# Designing a minibinder against a bacterial thiol peroxidase

The surface covered by the binder consisted of a short helical stretch and several neighbouring loops of a bacterial thiol peroxidase, with exposed hydrophobic side chains lying among charged ones. The binder, 78 residues long, presented two helices to this surface.

Target sequence: MASITLGGEPATTVGELPSKNEMAPNFTLTKSDLSPVSLSDYIGHKIIMNIFPSVDTGTCAKSVRQFNEEATELENTKVLCISKDLPFAQARFCGAEGIENVDMLSDYKTGNFGRDYGLSFADSAFVTLHSRCIIVLDGNGKIIHTEQVAETADEPNYKAALEALMDA

Starting binder sequence: DISEPYFDLLREDFRDIVEEARRDPEGRANLRSVVERFAYERAEFGGQTERARRLLEEAMEVLPDDEAALAAYRAFVA

Backbone model:
Amino acid sequence: MASITLGGEPATTVGELPSKNEMAPNFTLTKSDLSPVSLSDYIGHKIIMNIFPSVDTGTCAKSVRQFNEEATELENTKVLCISKDLPFAQARFCGAEGIENVDMLSDYKTGNFGRDYGLSFADSAFVTLHSRCIIVLDGNGKIIHTEQVAETADEPNYKAALEALMDA
Amino acid sequence: DISEPYFDLLREDFRDIVEEARRDPEGRANLRSVVERFAYERAEFGGQTERARRLLEEAMEVLPDDEAALAAYRAFVA
Repeated sequence: MASITLGGEPATTVGELPSKNEMAPNFTLTKSDLSPVSLSDYIGHKIIMNIFPSVDTGTCAKSVRQFNEEATELENTKVLCISKDLPFAQARFCGAEGIENVDMLSDYKTGNFGRDYGLSFADSAFVTLHSRCIIVLDGNGKIIHTEQVAETADEPNYKAALEALMDA
Repeated sequence: DISEPYFDLLREDFRDIVEEARRDPEGRANLRSVVERFAYERAEFGGQTERARRLLEEAMEVLPDDEAALAAYRAFVA
């Protein structure tokens, strides 16, 4: 269990993030068209997982816009924006924001991604939603960078994630 | 607003989630989360709103004493 804050209030997660240098746990997530996708579909690319509670909060929206801009200059890299939003809510957000360079993926069907990565809120107003995290994988699915943001309302460290990606 | 064919696919997924929650108490927390997300997105259902309401009623049969799910359902039908 990790201790974080939500708007300054104490919160805990269901577990802890996988460690740097471990192979990333497998996942199956839902695309905006309701079709499934798994980690194996992305292997061969470097991966940034931008994980957050919901696209309907200001900080989540900022993070998606930031990574959408950065994605245009990344080589052999997939940017995955992962939340428990319904897939059509993710599609609405992308349409409204002109977001075309990231993959919006949903854990709504099972919550297994959040549980297996140890990052879902175990309590607080956001119980069951994902805590704010960045996880970077190399082309073989090995974790080369992790961040769990201590205060959920704060933005993640974009520079550290991009640095890890470039060093891979 | 979501289309009828899209809703048909979503309904299949929703019913699988309800069935998992019948079999497994741990699946009930996920079903509650989905009920809450449906309520939050109520306006997006448009012409599918009545169909969405009926799905939520199926979920409430599995979650009859879940106060958070009940609050979400009440918000949806208001």

The target's Leu34, Leu86, Phe88 and Tyr108 offered nonpolar surface, flanked by the acidic Asp56 and Asp85 and the basic Lys84, Arg92 and Lys109. All structures and outcomes here were computed rather than measured, with each effect inferred by comparing modelled complexes. Each variant was built on and compared with the parent, the best design up to that point.

## Variant 1: Tyr6→Phe

The edit Tyr6→Phe was predicted to diminish binding sharply. On the binder's first helix, Tyr6 had hydrogen-bonded to the backbone of target Ser32 and Phe88 while resting against Asp33, Leu34 and Phe88. Phenylalanine, which lacks the hydroxyl, kept only the Leu34 contact, suggesting that the polar tip helped to seat the ring.

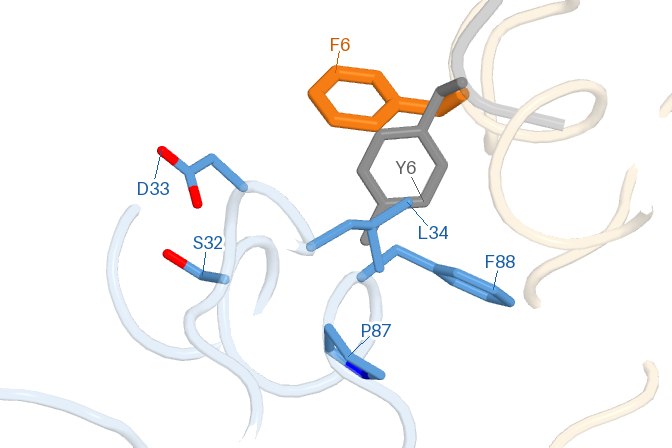
Tyr6→Phe near target Ser32, Leu34 and Phe88, with the old side chain gray, the new one orange and target residues blue. These views use one predicted model apiece and draw its polar contacts as dashes; the text follows the consensus of the predictions, so the two can differ.

## Variant 2: Glu41→Lys/Phe45→Asp

Together, Glu41→Lys/Phe45→Asp were predicted to be highly deleterious, and the binder could no longer be placed reliably. On its second helix, Glu41 had formed a salt bridge with target Arg92, and Phe45 had lain against target Phe88. Facing arginine with a positive charge and replacing an aromatic contact with a carboxylate were both plausible causes.

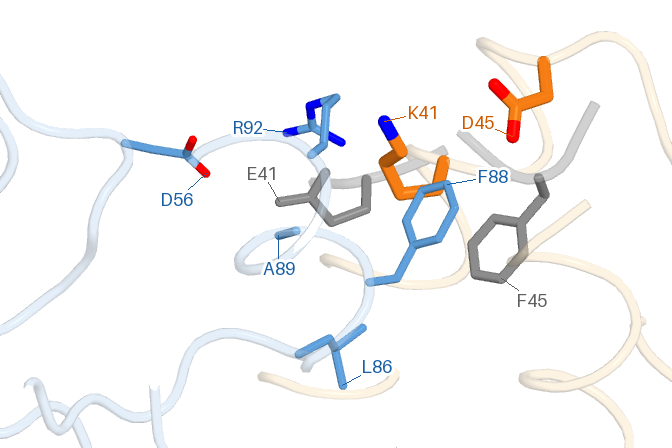
Glu41→Lys/Phe45→Asp with target Asp56, Leu86, Phe88 and Arg92.

## Variant 3: Ile17→Asp/Tyr40→His

The pair Ile17→Asp/Tyr40→His was predicted to be very harmful, leaving the binding geometry uncertain. Binder Ile17 had leaned on target Tyr108 and Lys109, and binder Tyr40 on target Asp56. Aspartate is a poor substitute for a branched hydrocarbon beside an aromatic ring, although its effect could not be separated from that of the histidine.

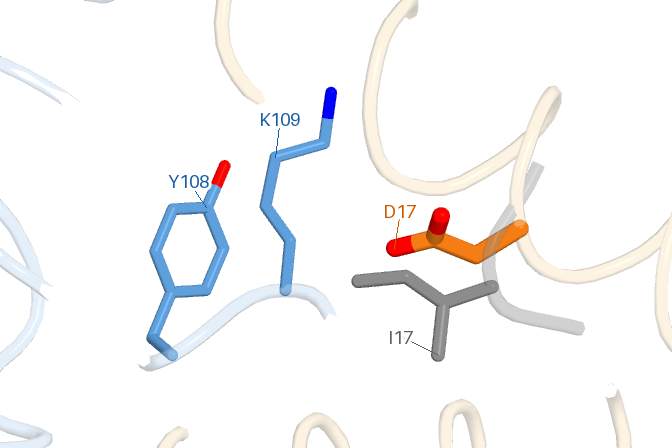
Ile17→Asp beside target Tyr108 and Lys109.

## Variant 4: Leu10→Phe

Leu10→Phe was predicted to boost binding, and this variant became the parent. One helical turn from binder Tyr6, leucine had touched target Leu34 and Phe88. Phenylalanine gave up Leu34 but spanned Leu86, Phe88 and Tyr108, so the larger ring probably fitted this hydrophobic patch more fully. Binder Tyr6 lost its hydrogen bond to the Phe88 backbone but retained the one to Ser32.

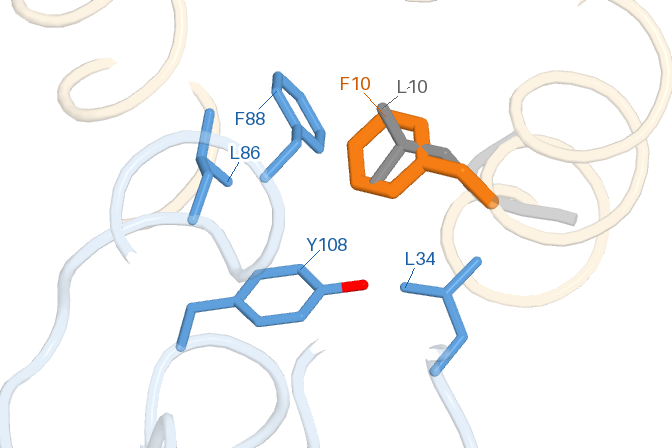
Leu10→Phe among target Leu34, Leu86, Phe88 and Tyr108.

## Variant 5: Phe10→Trp/Glu44→Trp

Introducing Phe10→Trp/Glu44→Trp was predicted to diminish binding greatly. Binder Trp10 reached target Leu34 and hydrogen-bonded to Tyr108, but lost Leu86. On the second helix, Trp44 still touched target Arg92 but gave up the glutamate's salt bridge to it, along with contacts to Phe88 and Ala89. Either bulky indole could have been responsible.

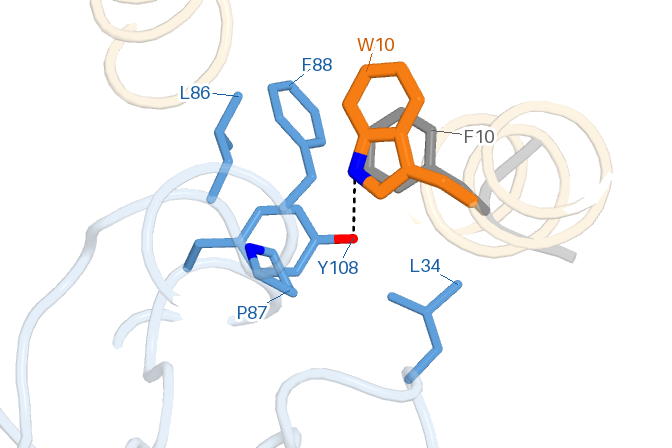
Phe10→Trp with target Leu34, Leu86, Phe88 and Tyr108.

## Variant 6: Tyr6→Phe/Phe10→Tyr

The exchange Tyr6→Phe/Phe10→Tyr was predicted to be strongly deleterious. Both binder rings remained well packed, and Tyr10 even added target Leu34, but the hydrogen bond from position 6 to the target's Ser32 backbone disappeared. Since Tyr6→Phe had been costly alone, the result said little about tyrosine at position 10.

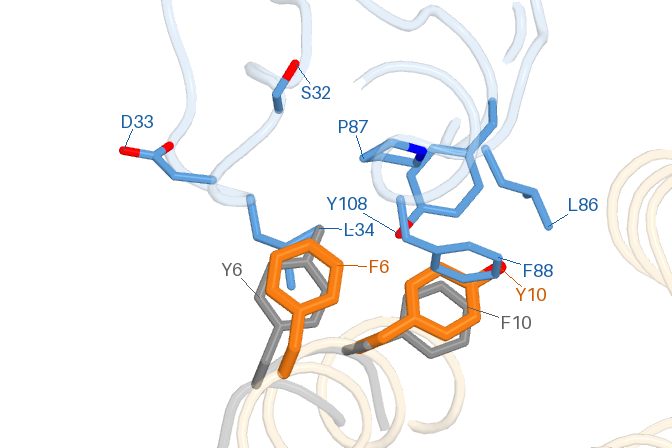
Tyr6→Phe/Phe10→Tyr near target Ser32, Leu34, Leu86, Phe88 and Tyr108.

## Variant 7: Tyr6→Leu

On its own, Tyr6→Leu was predicted to be harmful. Leucine preserved the contacts with target Asp33, Leu34 and Phe88 but could not hydrogen-bond to Ser32. Hydrophobic packing alone was apparently insufficient at this binder position.

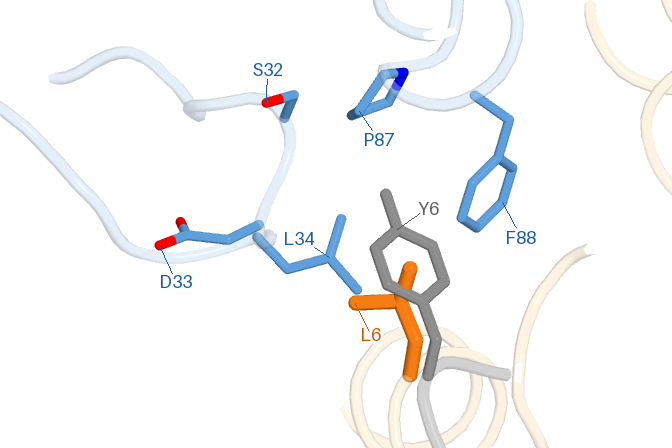
Tyr6→Leu beside target Ser32, Asp33, Leu34 and Phe88.

## Variant 8: Tyr6→Asn/Ile17→Asp

Binding was predicted to diminish steeply with Tyr6→Asn/Ile17→Asp, and no dependable docked arrangement emerged. Asparagine can form hydrogen bonds, but was probably too short to replace the binder's tyrosine. Asp17 removed the isoleucine that had rested on target Lys109, and any attraction to that lysine did not rescue the pair.

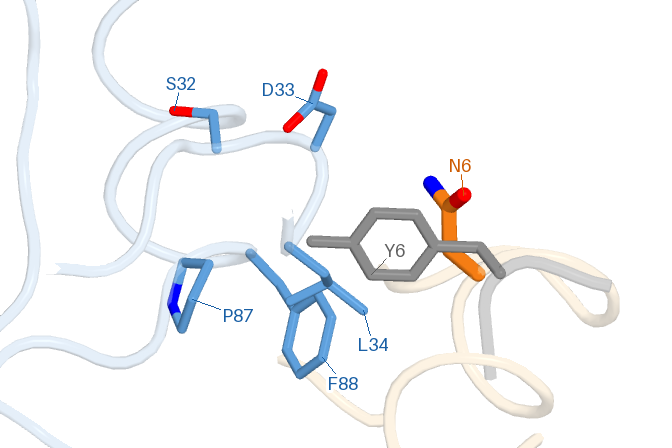
Tyr6→Asn near target Ser32, Leu34 and Phe88.

## Variant 9: Leu9→Ala/Glu19→Ala

The truncations Leu9→Ala/Glu19→Ala were predicted to be neutral and were not carried forward. Binder position 9 only grazed target Leu34 with either side chain, and position 19 made no lasting contact with the target. These first-helix residues seemed to contribute little to the interface.

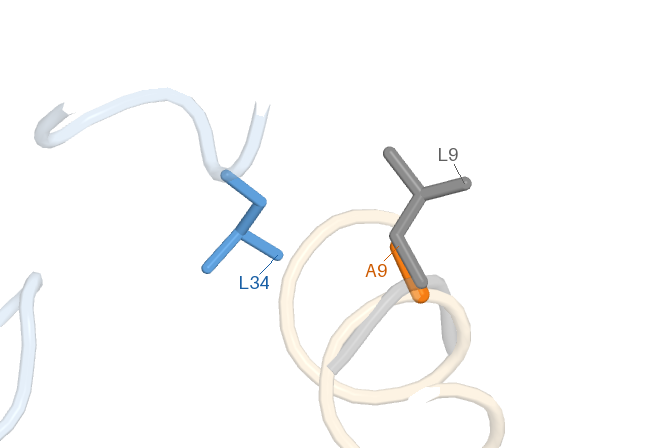
Leu9→Ala next to target Leu34.

## Variant 10: Phe10→Trp/Glu41→Val

Combining Phe10→Trp/Glu41→Val was predicted to be severely harmful. Binder Trp10 kept all three of the phenylalanine's partners and added target Leu34 and a hydrogen bond to Tyr108. Binder Val41 touched target Leu86, Phe88 and Ala89, but lost the Asp85 contact and the hydrogen bond to the Leu86 backbone. That lost bond or a poorly accommodated indole may have outweighed the extra packing.

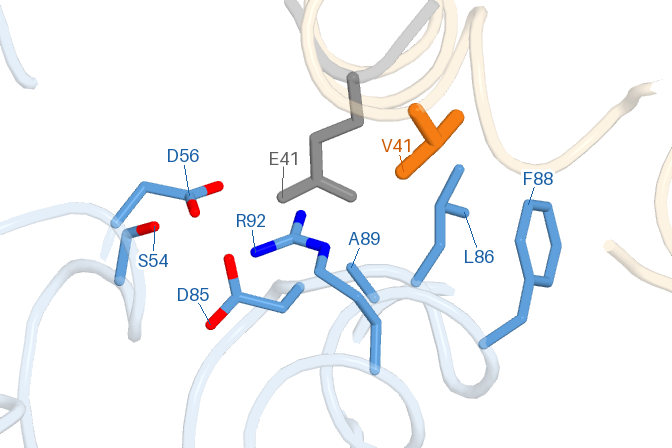
Glu41→Val with target Asp56, Asp85, Leu86, Phe88 and Ala89.

## Variant 11: Tyr40→Phe/Phe45→Leu

The edits Tyr40→Phe/Phe45→Leu were predicted to be deleterious. Binder position 40 was peripheral both before and after, just brushing target Asp56. Binder Phe45, however, had covered target Leu86 and Phe88, whereas leucine scarcely reached Phe88. The loss of this ring was the likelier explanation, though it was not tested alone.

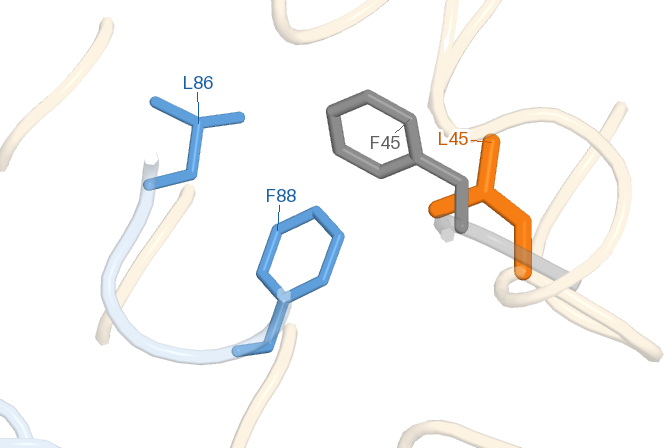
Phe45→Leu beside target Leu86 and Phe88.

## Variant 12: Phe10→Leu/Tyr40→Phe

With Phe10→Leu/Tyr40→Phe, binding was predicted to diminish substantially. Binder Phe40 settled against target Asp56, while the restored Leu10 touched target Leu34, Phe88 and Tyr108 but missed Leu86. This agreed with the advantage of phenylalanine in variant 4, although the edit at position 40 may also have contributed.

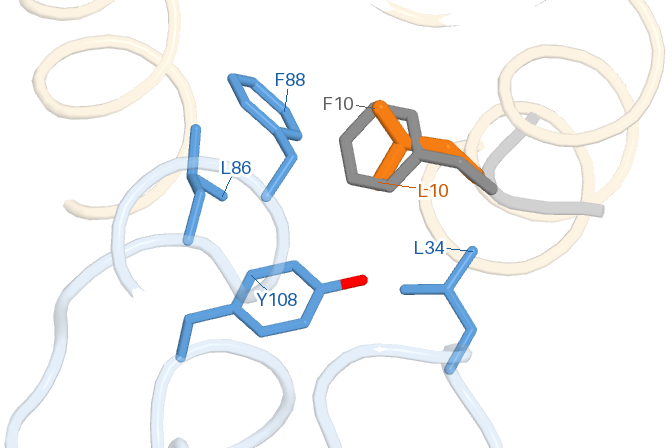
Phe10→Leu among target Leu34, Leu86, Phe88 and Tyr108.

## Variant 13: Ile2→Val/Tyr6→Gln

Ile2→Val/Tyr6→Gln was predicted to be a harmful combination. In the binder's N-terminal loop, valine maintained the isoleucine's contact with target Phe88. Binder Gln6 lost the hydrogen bond to target Ser32 and only skimmed Leu34 and Phe88. A flexible amide appeared unable to reproduce the tyrosine's combination of a flat ring and a well-placed hydroxyl.

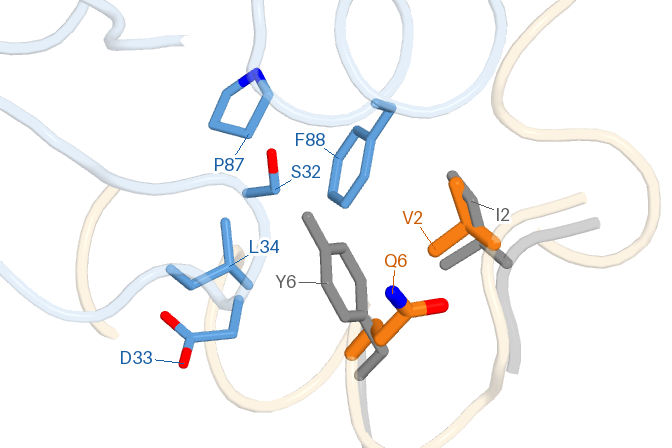
Ile2→Val/Tyr6→Gln near target Ser32, Leu34 and Phe88.

## Variant 14: Arg37→Glu

The charge reversal Arg37→Glu was predicted to diminish binding. From the binder's second helix, arginine had lain against target Leu86 and Leu129. Glutamate kept Leu86 but lost Leu129 and brought a negative charge close to target Asp85, while binder Phe10 slipped off Leu86. Repulsion and poorer packing probably both played a part.

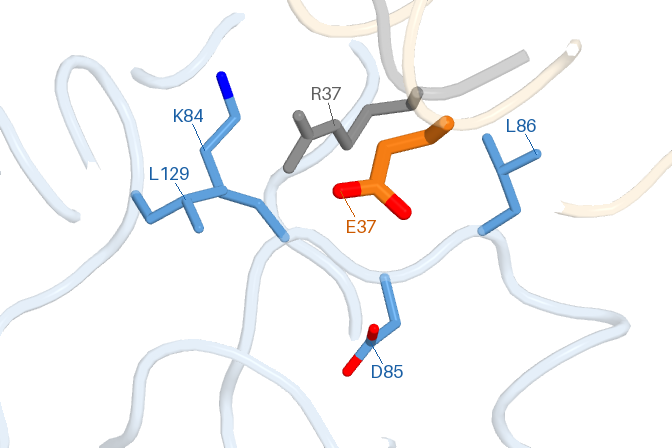
Arg37→Glu with target Asp85, Leu86 and Leu129.

## Variant 15: Glu41→Gln/Glu44→Asp

Together, Glu41→Gln/Glu44→Asp were predicted to be beneficial, and both were retained. Binder Glu41 had sat close to two like charges, target Asp56 and Asp85. Glutamine, similar in shape but neutral and able to donate hydrogen bonds, bonded to both and kept the bond to the Leu86 backbone. The shorter binder Asp44 preserved the salt bridge with target Arg92 and remained near Asp56. Replacing repulsion with hydrogen bonds at position 41 was a plausible explanation, but neither edit was isolated.

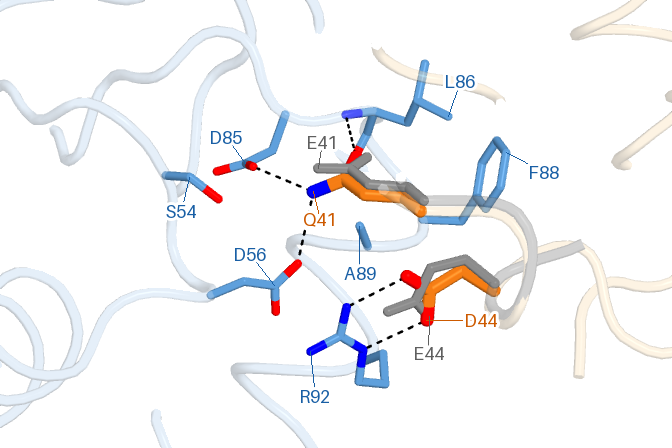
Glu41→Gln/Glu44→Asp with target Asp56, Asp85, Leu86 and Arg92.

## The final design and its target

The best design overall was variant 15, carrying Leu10→Phe/Glu41→Gln/Glu44→Asp. Its interface was modelled with confidence, and it was predicted to bind far better than the starting design.

Final binder sequence: DISEPYFDLFREDFRDIVEEARRDPEGRANLRSVVERFAYQRADFGGQTERARRLLEEAMEVLPDDEAALAAYRAFVA

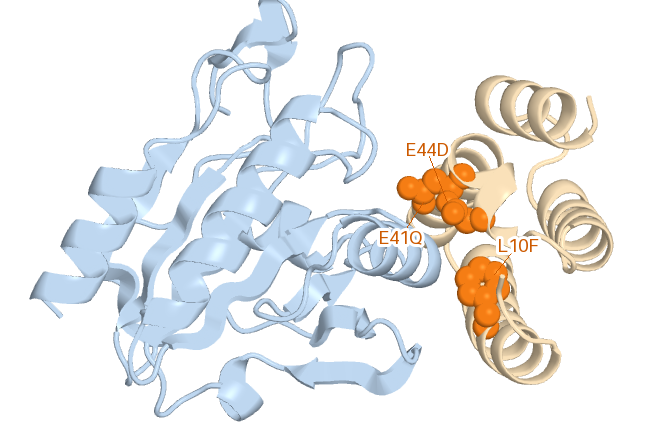
The final complex, with the target pale blue, the binder pale orange and the side chains that differ from the start shown as orange spheres.

The predictions favored aromatic cover for the target's hydrophobic patch: binder Phe10 across Leu86, Phe88 and Tyr108, and probably Phe45 against Leu86 and Phe88. Binder position 6 called for tyrosine, which both packed and reached the target's Ser32 backbone. Binder Ile17 added nonpolar contact with target Tyr108 and Lys109.

Around this patch, the models favored complementary polar groups: binder Arg37 by target Asp85, a neutral Gln41 bridging target Asp56 and Asp85, and an acid at binder position 44 facing target Arg92. Binder Asp13, Asn30 and Ser33 made further polar contacts but were never varied.

The clearest things to avoid, according to the predictions, were replacing binder Tyr6 and placing an acid at position 37. Tryptophan at position 10, aspartate at 17 or 45, and lysine or valine at 41 were also suspect, though each was seen only alongside another edit.